Nanobody design against a ribosomal-protein-alanine N-acetyltransferase

The surface covered by this nanobody consisted of the target's N-terminal strand, a neighboring strand, a nearby loop and one side of a helix. The target was a ribosomal-protein-alanine N-acetyltransferase from Bacteroidota. Nothing was measured at the bench; all structures and binding effects were computed.

Target sequence: MNHIIVETERLWLKSITPAIINELFQTQTKDAIKAYLGLDDLGYDHYKDIYEKGVETHRLSIFVFLLVDKETDLPIGECGFHTWNATHRRAEVFYNMRNEAFKQKGLMREALKEVLAYGFTELNLHRVQALIAAENQPSLKLLQRYGFSFEGTMREDYLVEGKNEDSECYSLLKWEWENSKK

Starting binder: EVQLVESGGGLVQPGGSLRLSCAASGRTYLIYRMAWYRQAPGKGRELVAGIRRGGSTTYADSVKGRFTISRDNAKNTLYLQMNSLRPEDTAVYYCAALVLIPIPGRGRIYLAYLYWGQGTLVTVSS

Computed backbone of the complex, before any changes:
């Protein structure tokens, strides 16, 4: 399997594409896939669903960077894009630190810096959006650090455990990202 | 291209020692990191030990203090010294090499190639 790797101070950001997901599920056991991606059973079920529905849903265009700790070679989380629309040059950013021992060390902030740069330059994105729960203060602080602008509340945007929940929409435009680097 | 050939596996009693070798050939100057992985039947491949171009090493917790990774740059050969072997160390051991090729003009972005050897079986049993 071939990857793109983006280097940060403490991480390798290893690309996980639909093609790589397909190869993993076609050739590896459940335990091997979980170890490779750093997943618990819930995370495995999520990736299996992507694989099984991949032909019908890979047009949602997912591009994941697996966070790999340089010192331990452990996969500790993920940061990437989904709902990528190449025609309109937009995507939604997502991130998840799966390994508790690595939380609260600024690693996701370090990763997101490079993932945004990759999205705006290599993926030619114009707009990156984020949808967060209103109470998610860690994500809010992360988005504010990178200059995301609040756009509004998406009323009853998604279903969580039988309840229709709001999400808070934030966005970052390519020219805003470029100006913040000056 | 990089080719990796492991040797030195075999049957050993608990408490015994083995030394695995991995001979690298081809474009070995592109190797950023070499590592030993192992895979027991029905299990995923797990990292055992790694060594970077600059010499820094990493070890899985289960082997710290018992296993030592080393590298002979003149011979392009990676070693794993395995001491105080236990039945749970039984696995096929694989040599791996990570090659990073920088994308021109993109200083922190690389094409990554992971090369594997064929594996060598280590059995720890009375």
């Amino acid at each position: 399997m071939n990857h793109i790797i983006v280097e940060t101070e403490r991480l390798w950001l290893k690309s996980i594409t639909p093609a790589i997901i397909n190869e993993l599920f076609q050739t590896q056991t459940k335990d091997a896939i979980k170890a490779y991606l750093g997943l618990d059973d819930l995370g495995y079920d999520h990736y299996k669903d992507i694989y099984e529905k991949g032909v019908e849903t890979h047009r949602l265009s997912i591009f994941v960077f697996l966070l790999v700790d340089k010192e331990t070679d452990l996969p500790i989380g993920e940061c990437g894009f989904h709902t990528w629309n190449a025609t309109h040059r937009r995507a939604e950013v997502f991130y998840n630190m799966r390994n508790e021992a690595f939380k609260q060390k600024g690693l996701m902030r370090e990763a997101l810096k490079e993932v945004l740069a990759y999205g705006f330059t290599e993926l030619n994105l114009h707009r990156v959006q984020a949808l967060i729960a209103a109470e998610n203060q860690p994500s809010l602080k992360l988005l504010q650090r990178y200059g995301f602008s609040f756009e509004g509340t998406m009323r009853e945007d998604y279903l969580v455990e039988g309840k229709n929940e709001d999400s808070e929409c934030y966005s970052l435009l390519k020219w805003e990202w470029e100006n913040s680097k000056k | 291209e990089v080719q990796l050939v492991e040797s030195g596996g075999g049957l050993v009693q608990p408490g015994g020692s083995l030394r695995l070798s991995c001979a690298a050939s081809g474009r070995t100057y592109l190797i950023y990191r070499m590592a030993w992985y192992r895979q027991a039947p029905g299990k995923g491949r797990e990292l055992v030990a790694g060594i970077r171009r600059g010499g820094s090493t990493t070890y899985a917790d289960s082997v710290k203090g018992r296993f030592t990774i080393s590298r002979d740059n003149a011979k392009n050969t990676l070693y794993l010294q395995m001491n105080s072997l236990r039945p749970e160390d039984t696995a096929v051991y694989y040599c791996a090499a990570l090659v990073l090729i920088p994308i021109p003009g993109r200083g922190r972005i690389y094409l990554a190639y992971l090369y594997w050897g064929q594996g060598t079986l280590v059995t720890v049993s009375s």

Numbering ran sequentially along each chain, without an antibody scheme. At the start, the binder's CDR3 lay along the N-terminal strand, with R108, Y110 and A112 making backbone hydrogen bonds to target E7, I5 and H3, respectively. Each design was built from the parent sequence, meaning the best so far, and only predicted improvements were carried forward.

The first substitution, Y110F, changed a tyrosine that hydrogen bonded to target E7 besides pairing with I5. The binder was predicted to stick about as well as the parent sequence. Phenylalanine kept the pairing and lost the E7 bond, suggesting that the hydroxyl was dispensable.

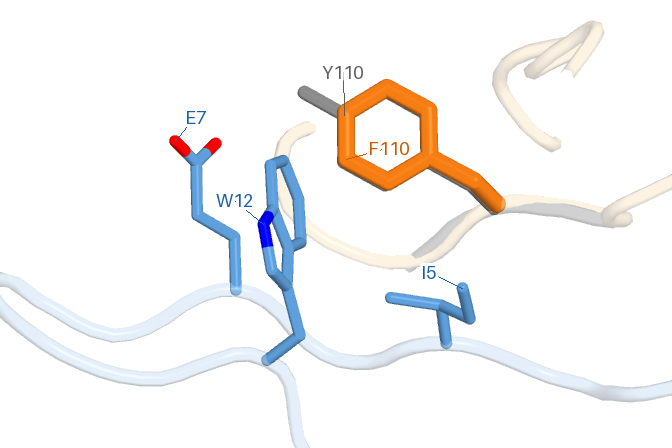
Y110F, with the old side chain gray, the new one orange, and target I5, E7 and W12 blue. The close-ups each come from a single predicted structure, whose polar contacts are dashed; a bond that most other predictions lack is treated as absent in the text.

Y32I and A112V together replaced a CDR1 tyrosine resting on target W12 and an alanine lying against H3 and I5. Predicted binding went down. Neither new residue could be placed reliably, and neither could be blamed alone.

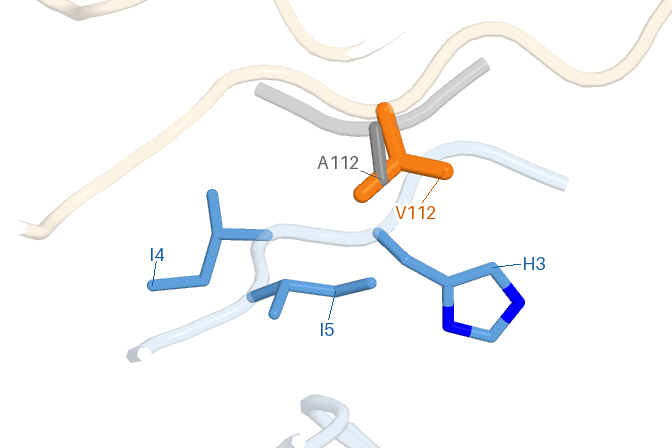
A112V beside target H3, I4 and I5.

L30Y altered a CDR1 leucine with no consistent partner on the target. Computed binding was on par with that of the parent sequence. The tyrosine found no partner either, which probably explained the indifference, although binder I109 lost its contact with target V6.

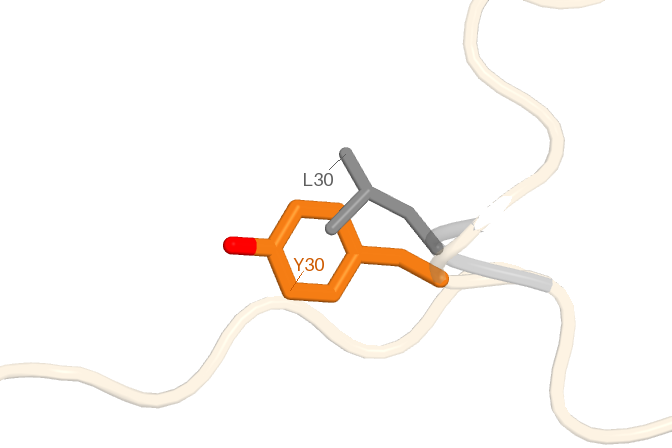
L30Y, with no target residue near enough to draw.

Y110M returned to the tyrosine bonded to target I5 and E7. The predicted verdict was a loss. The new geometry was uncertain, but since phenylalanine had been tolerated, a rigid aromatic ring may have supported this strand better than flexible methionine.

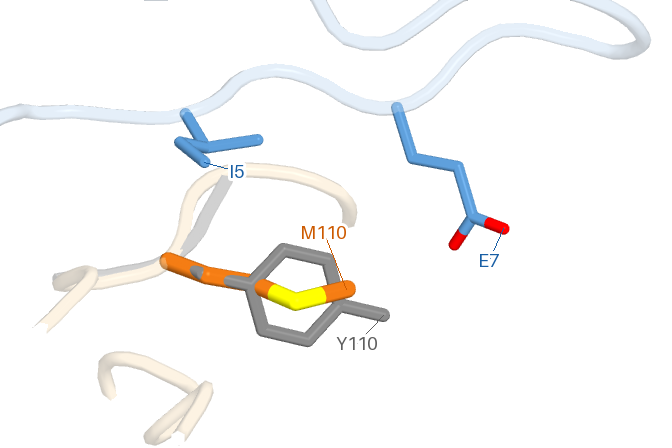
Y110M near target I5 and E7.

Another design combined R52W, R106Y, A112Y and Y113N. Binder R52 had contacted target K70, R106 had formed a salt bridge with E122, A112 had lain against H3 and I5, and Y113 against N2. The modelled grip was looser than that of the parent sequence. No dependable bound arrangement emerged, leaving the cause unresolved.

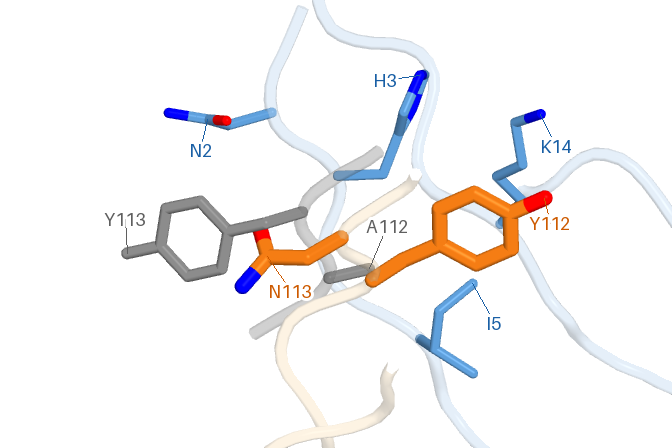
A112Y and Y113N with target N2, H3, I5 and K14.

A112E changed only the alanine that paired with target H3 and touched I5. It was predicted to be beneficial and entered the parent sequence. Glutamate kept those contacts and added a salt bridge to target K14, a likely source of the gain. Binder L100 and Y110 also settled against target I5, and R52 against E71.

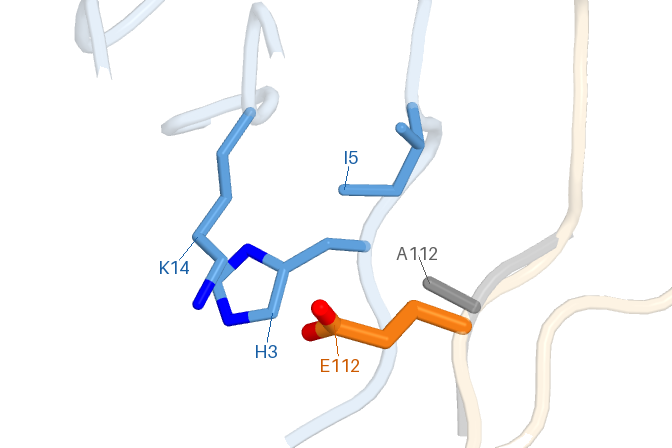
A112E with target H3, I5 and K14.

R52K and I103T replaced an arginine now contacting target K70, E71 and D73, and an isoleucine that grazed I4. This binder was expected to hold about as well as the parent sequence. Lysine preserved the K70 backbone bond and the D73 salt bridge, so a positive charge seemed sufficient. Threonine made no lasting contact.

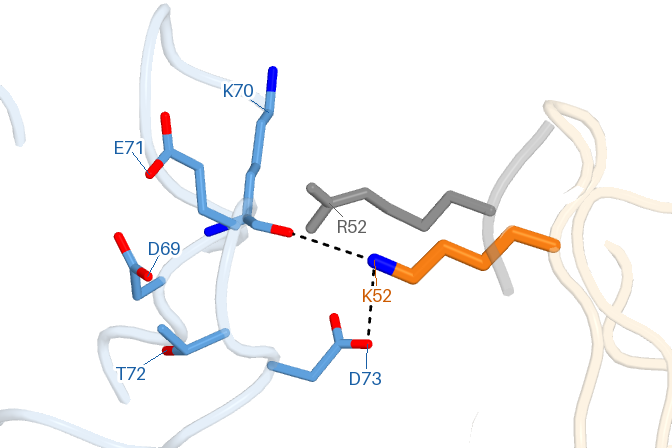
R52K beside target residues D69 through D73.

E112F exchanged the glutamate contacting target H3, I5 and K14 for an aromatic residue. Predicted binding fell sharply. The phenylalanine had no reliable placement, but it could not form the salt bridge, and its bulk may also have interfered.

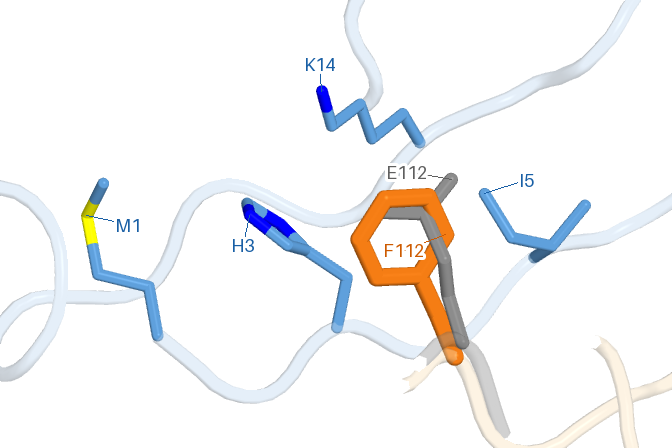
E112F near target M1, H3, I5 and K14.

R33H, T58Q, I109N and Y110F came together. Binder R33 had formed a salt bridge with target D73, T58 had no regular partner, I109 had touched V6, Y118 and E122, and Y110 had engaged I5 and E7. Computed binding was far weaker than that of the parent sequence. The complex was too uncertain to interpret, although the earlier tolerance of Y110F pointed toward the other substitutions.

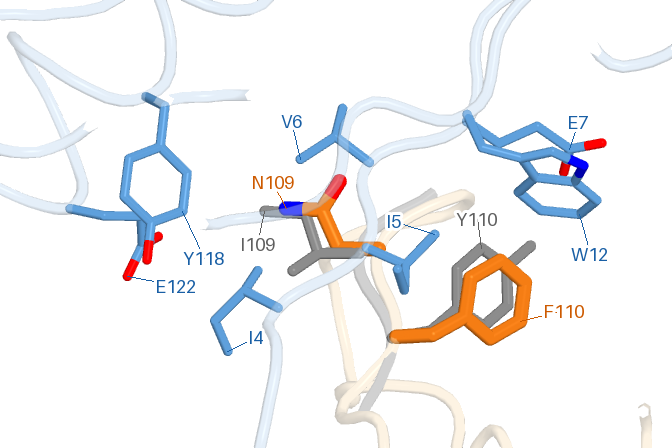
Y110F and I109N amid target residues including I5, V6, E7, Y118 and E122.

Y32L and Y113I replaced one tyrosine that leaned on and hydrogen bonded to target W12, and another that rested on N2. The prediction was a gain, and both were kept. Leucine still packed against W12, whereas isoleucine only brushed N2. A nonpolar contact apparently sufficed at the tryptophan, but the contacts did not explain the gain or assign it to either substitution.

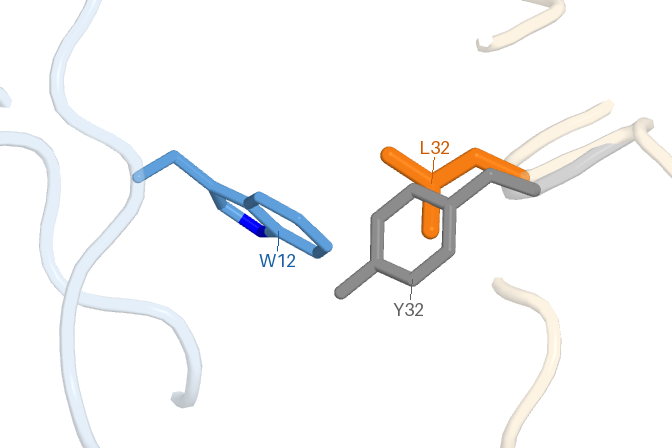
Y32L beside target W12.

L100V shortened a CDR3 side chain lying against target I5 and W12. The binder was predicted to grip far more loosely than the parent sequence. Valine maintained neither contact, probably because it could not reach this hydrophobic patch.

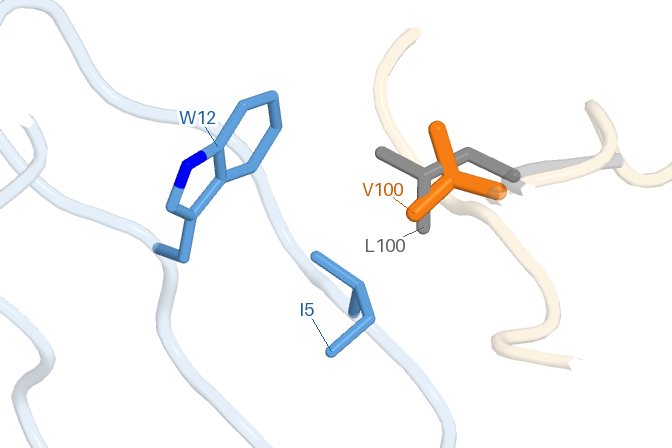
L100V with target I5 and W12.

E112T put a short, neutral residue in place of the glutamate contacting target H3, I5 and K14. It was very harmful to predicted binding. Threonine kept the backbone pairing and the I5 contact, and added a hydrogen bond to the H3 backbone, but that apparently could not replace the K14 salt bridge.

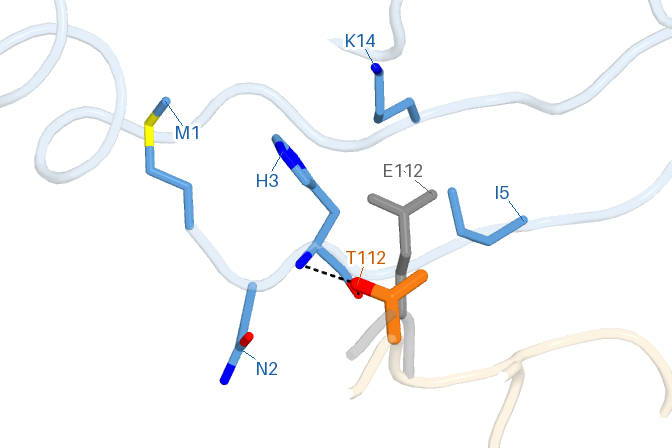
E112T with target M1, N2, H3, I5 and K14.

L111Q changed a leucine that only skimmed target N2, H3 and I4. The binder was modelled as sticking about as well as the parent sequence. Glutamine hydrogen bonded to the H3 backbone, and binder L30 gained contact with target W12. Such a lightly engaged position may simply have had little influence.

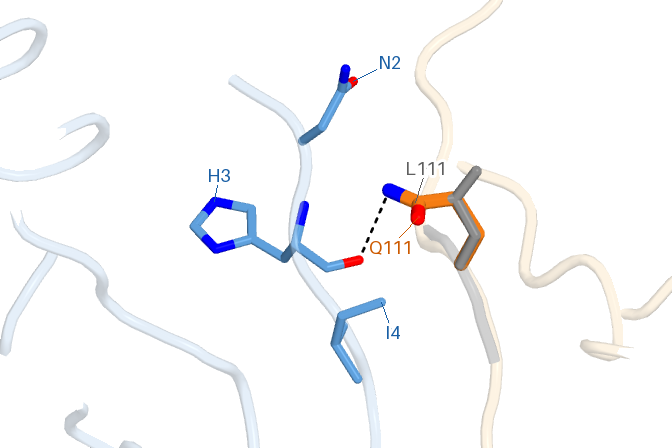
L111Q alongside target N2, H3 and I4.

I109R replaced the isoleucine resting on target Y118 and E122 in the helix. Computed binding went down, even though arginine touched V6 and Y118 and formed a salt bridge with E122. The contacts gave no clear reason; perhaps confining a flexible, charged side chain cost more than the bridge returned.

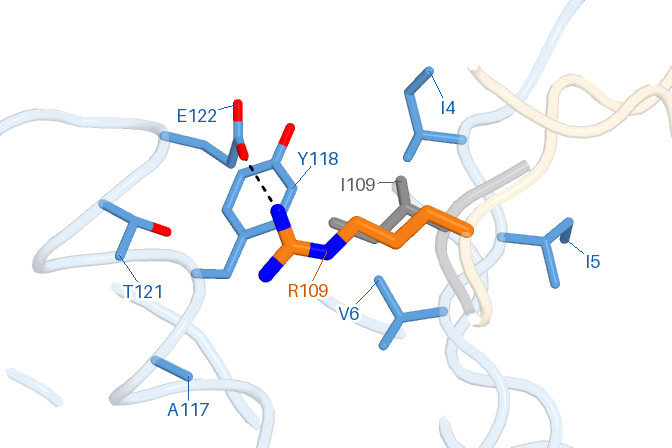
I109R among target residues including V6, Y118 and E122.

R33W removed the arginine that formed a salt bridge with target D73. Predicted binding was stronger than that of the parent sequence, and the substitution was retained. Tryptophan itself made no persistent contact. However, binder Y29 now packed against and hydrogen bonded to target E7, and L30 met W12, while Y110 lost its packing against I5. The benefit may have come indirectly, through a repositioned CDR1.

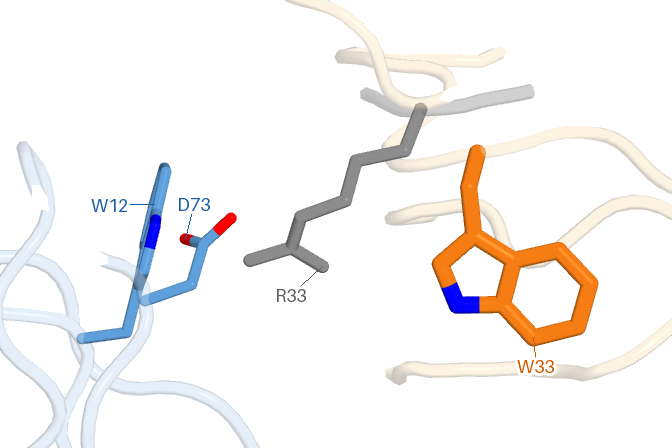
R33W with target W12 and D73.

T28I, L30I, T58V and G107P were made together; of the old residues, only L30 had a steady partner, target W12. The computed verdict was a gain, and all four joined the parent sequence. I30 merely grazed W12 and the others stayed unengaged, so the contacts offered no explanation. Proline might have stiffened CDR3, but no substitution could be credited alone.

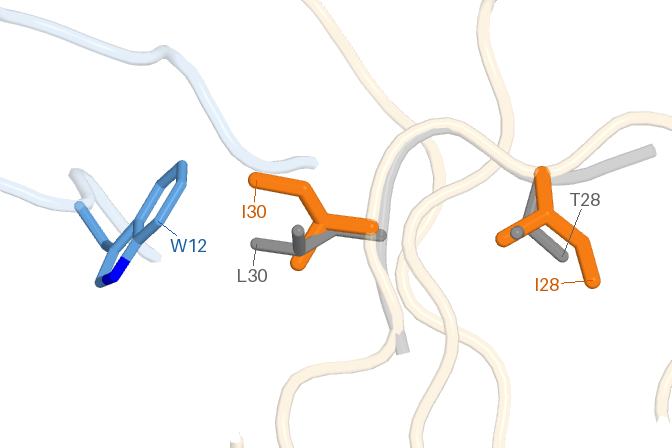
L30I and T28I with target W12.

R52K and E112P changed the residues forming salt bridges with target D73 and K14, respectively. The predicted grip was far looser than that of the parent sequence. Lysine kept its bridge. Proline lay against H3, I4 and I5 but lost both the K14 bridge and the backbone bond to H3. Its lack of a charge and an amide hydrogen made it the likelier cause, though it was not tested alone.

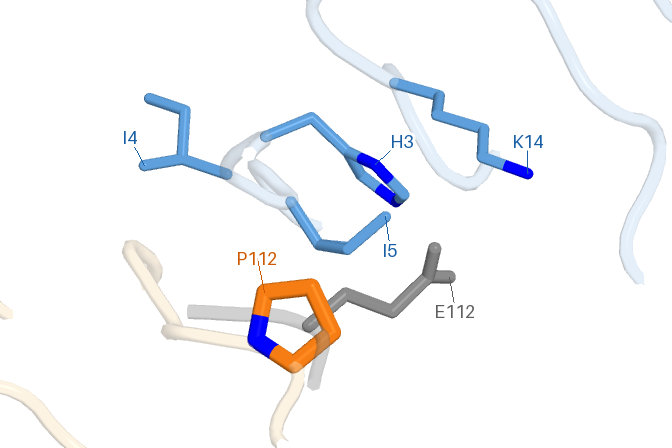
E112P beside target H3, I4, I5 and K14.

Y29F removed the hydroxyl from the tyrosine that touched and hydrogen bonded to target E7. This was predicted to be harmful. Phenylalanine held no steady contact, and although binder Y110 regained a hydrogen bond to E7, it apparently did not compensate. The hydroxyl probably anchored Y29 there.

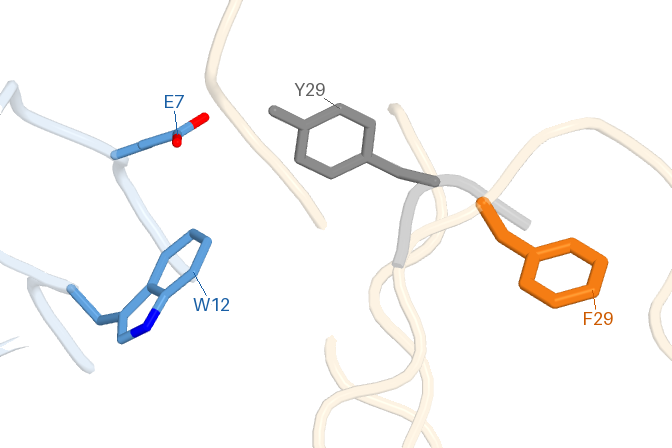
Y29F near target E7 and W12.

The best design overall carried T28I, L30I, Y32L, R33W, T58V, G107P, A112E and Y113I. It was predicted to bind far better than the starting binder, and its interface was modelled with confidence.

Final binder: EVQLVESGGGLVQPGGSLRLSCAASGRIYIILWMAWYRQAPGKGRELVAGIRRGGSTVYADSVKGRFTISRDNAKNTLYLQMNSLRPEDTAVYYCAALVLIPIPGRPRIYLEILYWGQGTLVTVSS

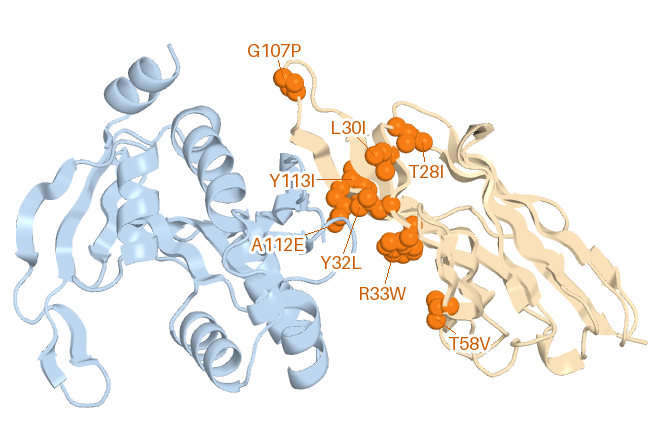
The final complex, with the target pale blue, the binder pale orange and the changed side chains as orange spheres.

For this target, the predictions favored a CDR3 whose backbone at positions 108, 110 and 112 paired with the N-terminal strand. The clearest side-chain preferences were glutamate at 112 to meet target K14, leucine at 100 to reach I5 and W12, and tyrosine at 29 to bond with E7. They also favored an aromatic ring at 110 and isoleucine at 109 against target Y118 and E122. Leucine sufficed at 32 against W12. Binder R52, R106 and R108 formed salt bridges with target D73, E122 and E114, respectively, although their individual worth was not isolated.

The predictions argued against shortening position 100, putting arginine at 109 or methionine at 110, removing the hydroxyl at 29, and replacing the glutamate at 112 with an uncharged residue, whether bulky, short or unable to pair with the strand.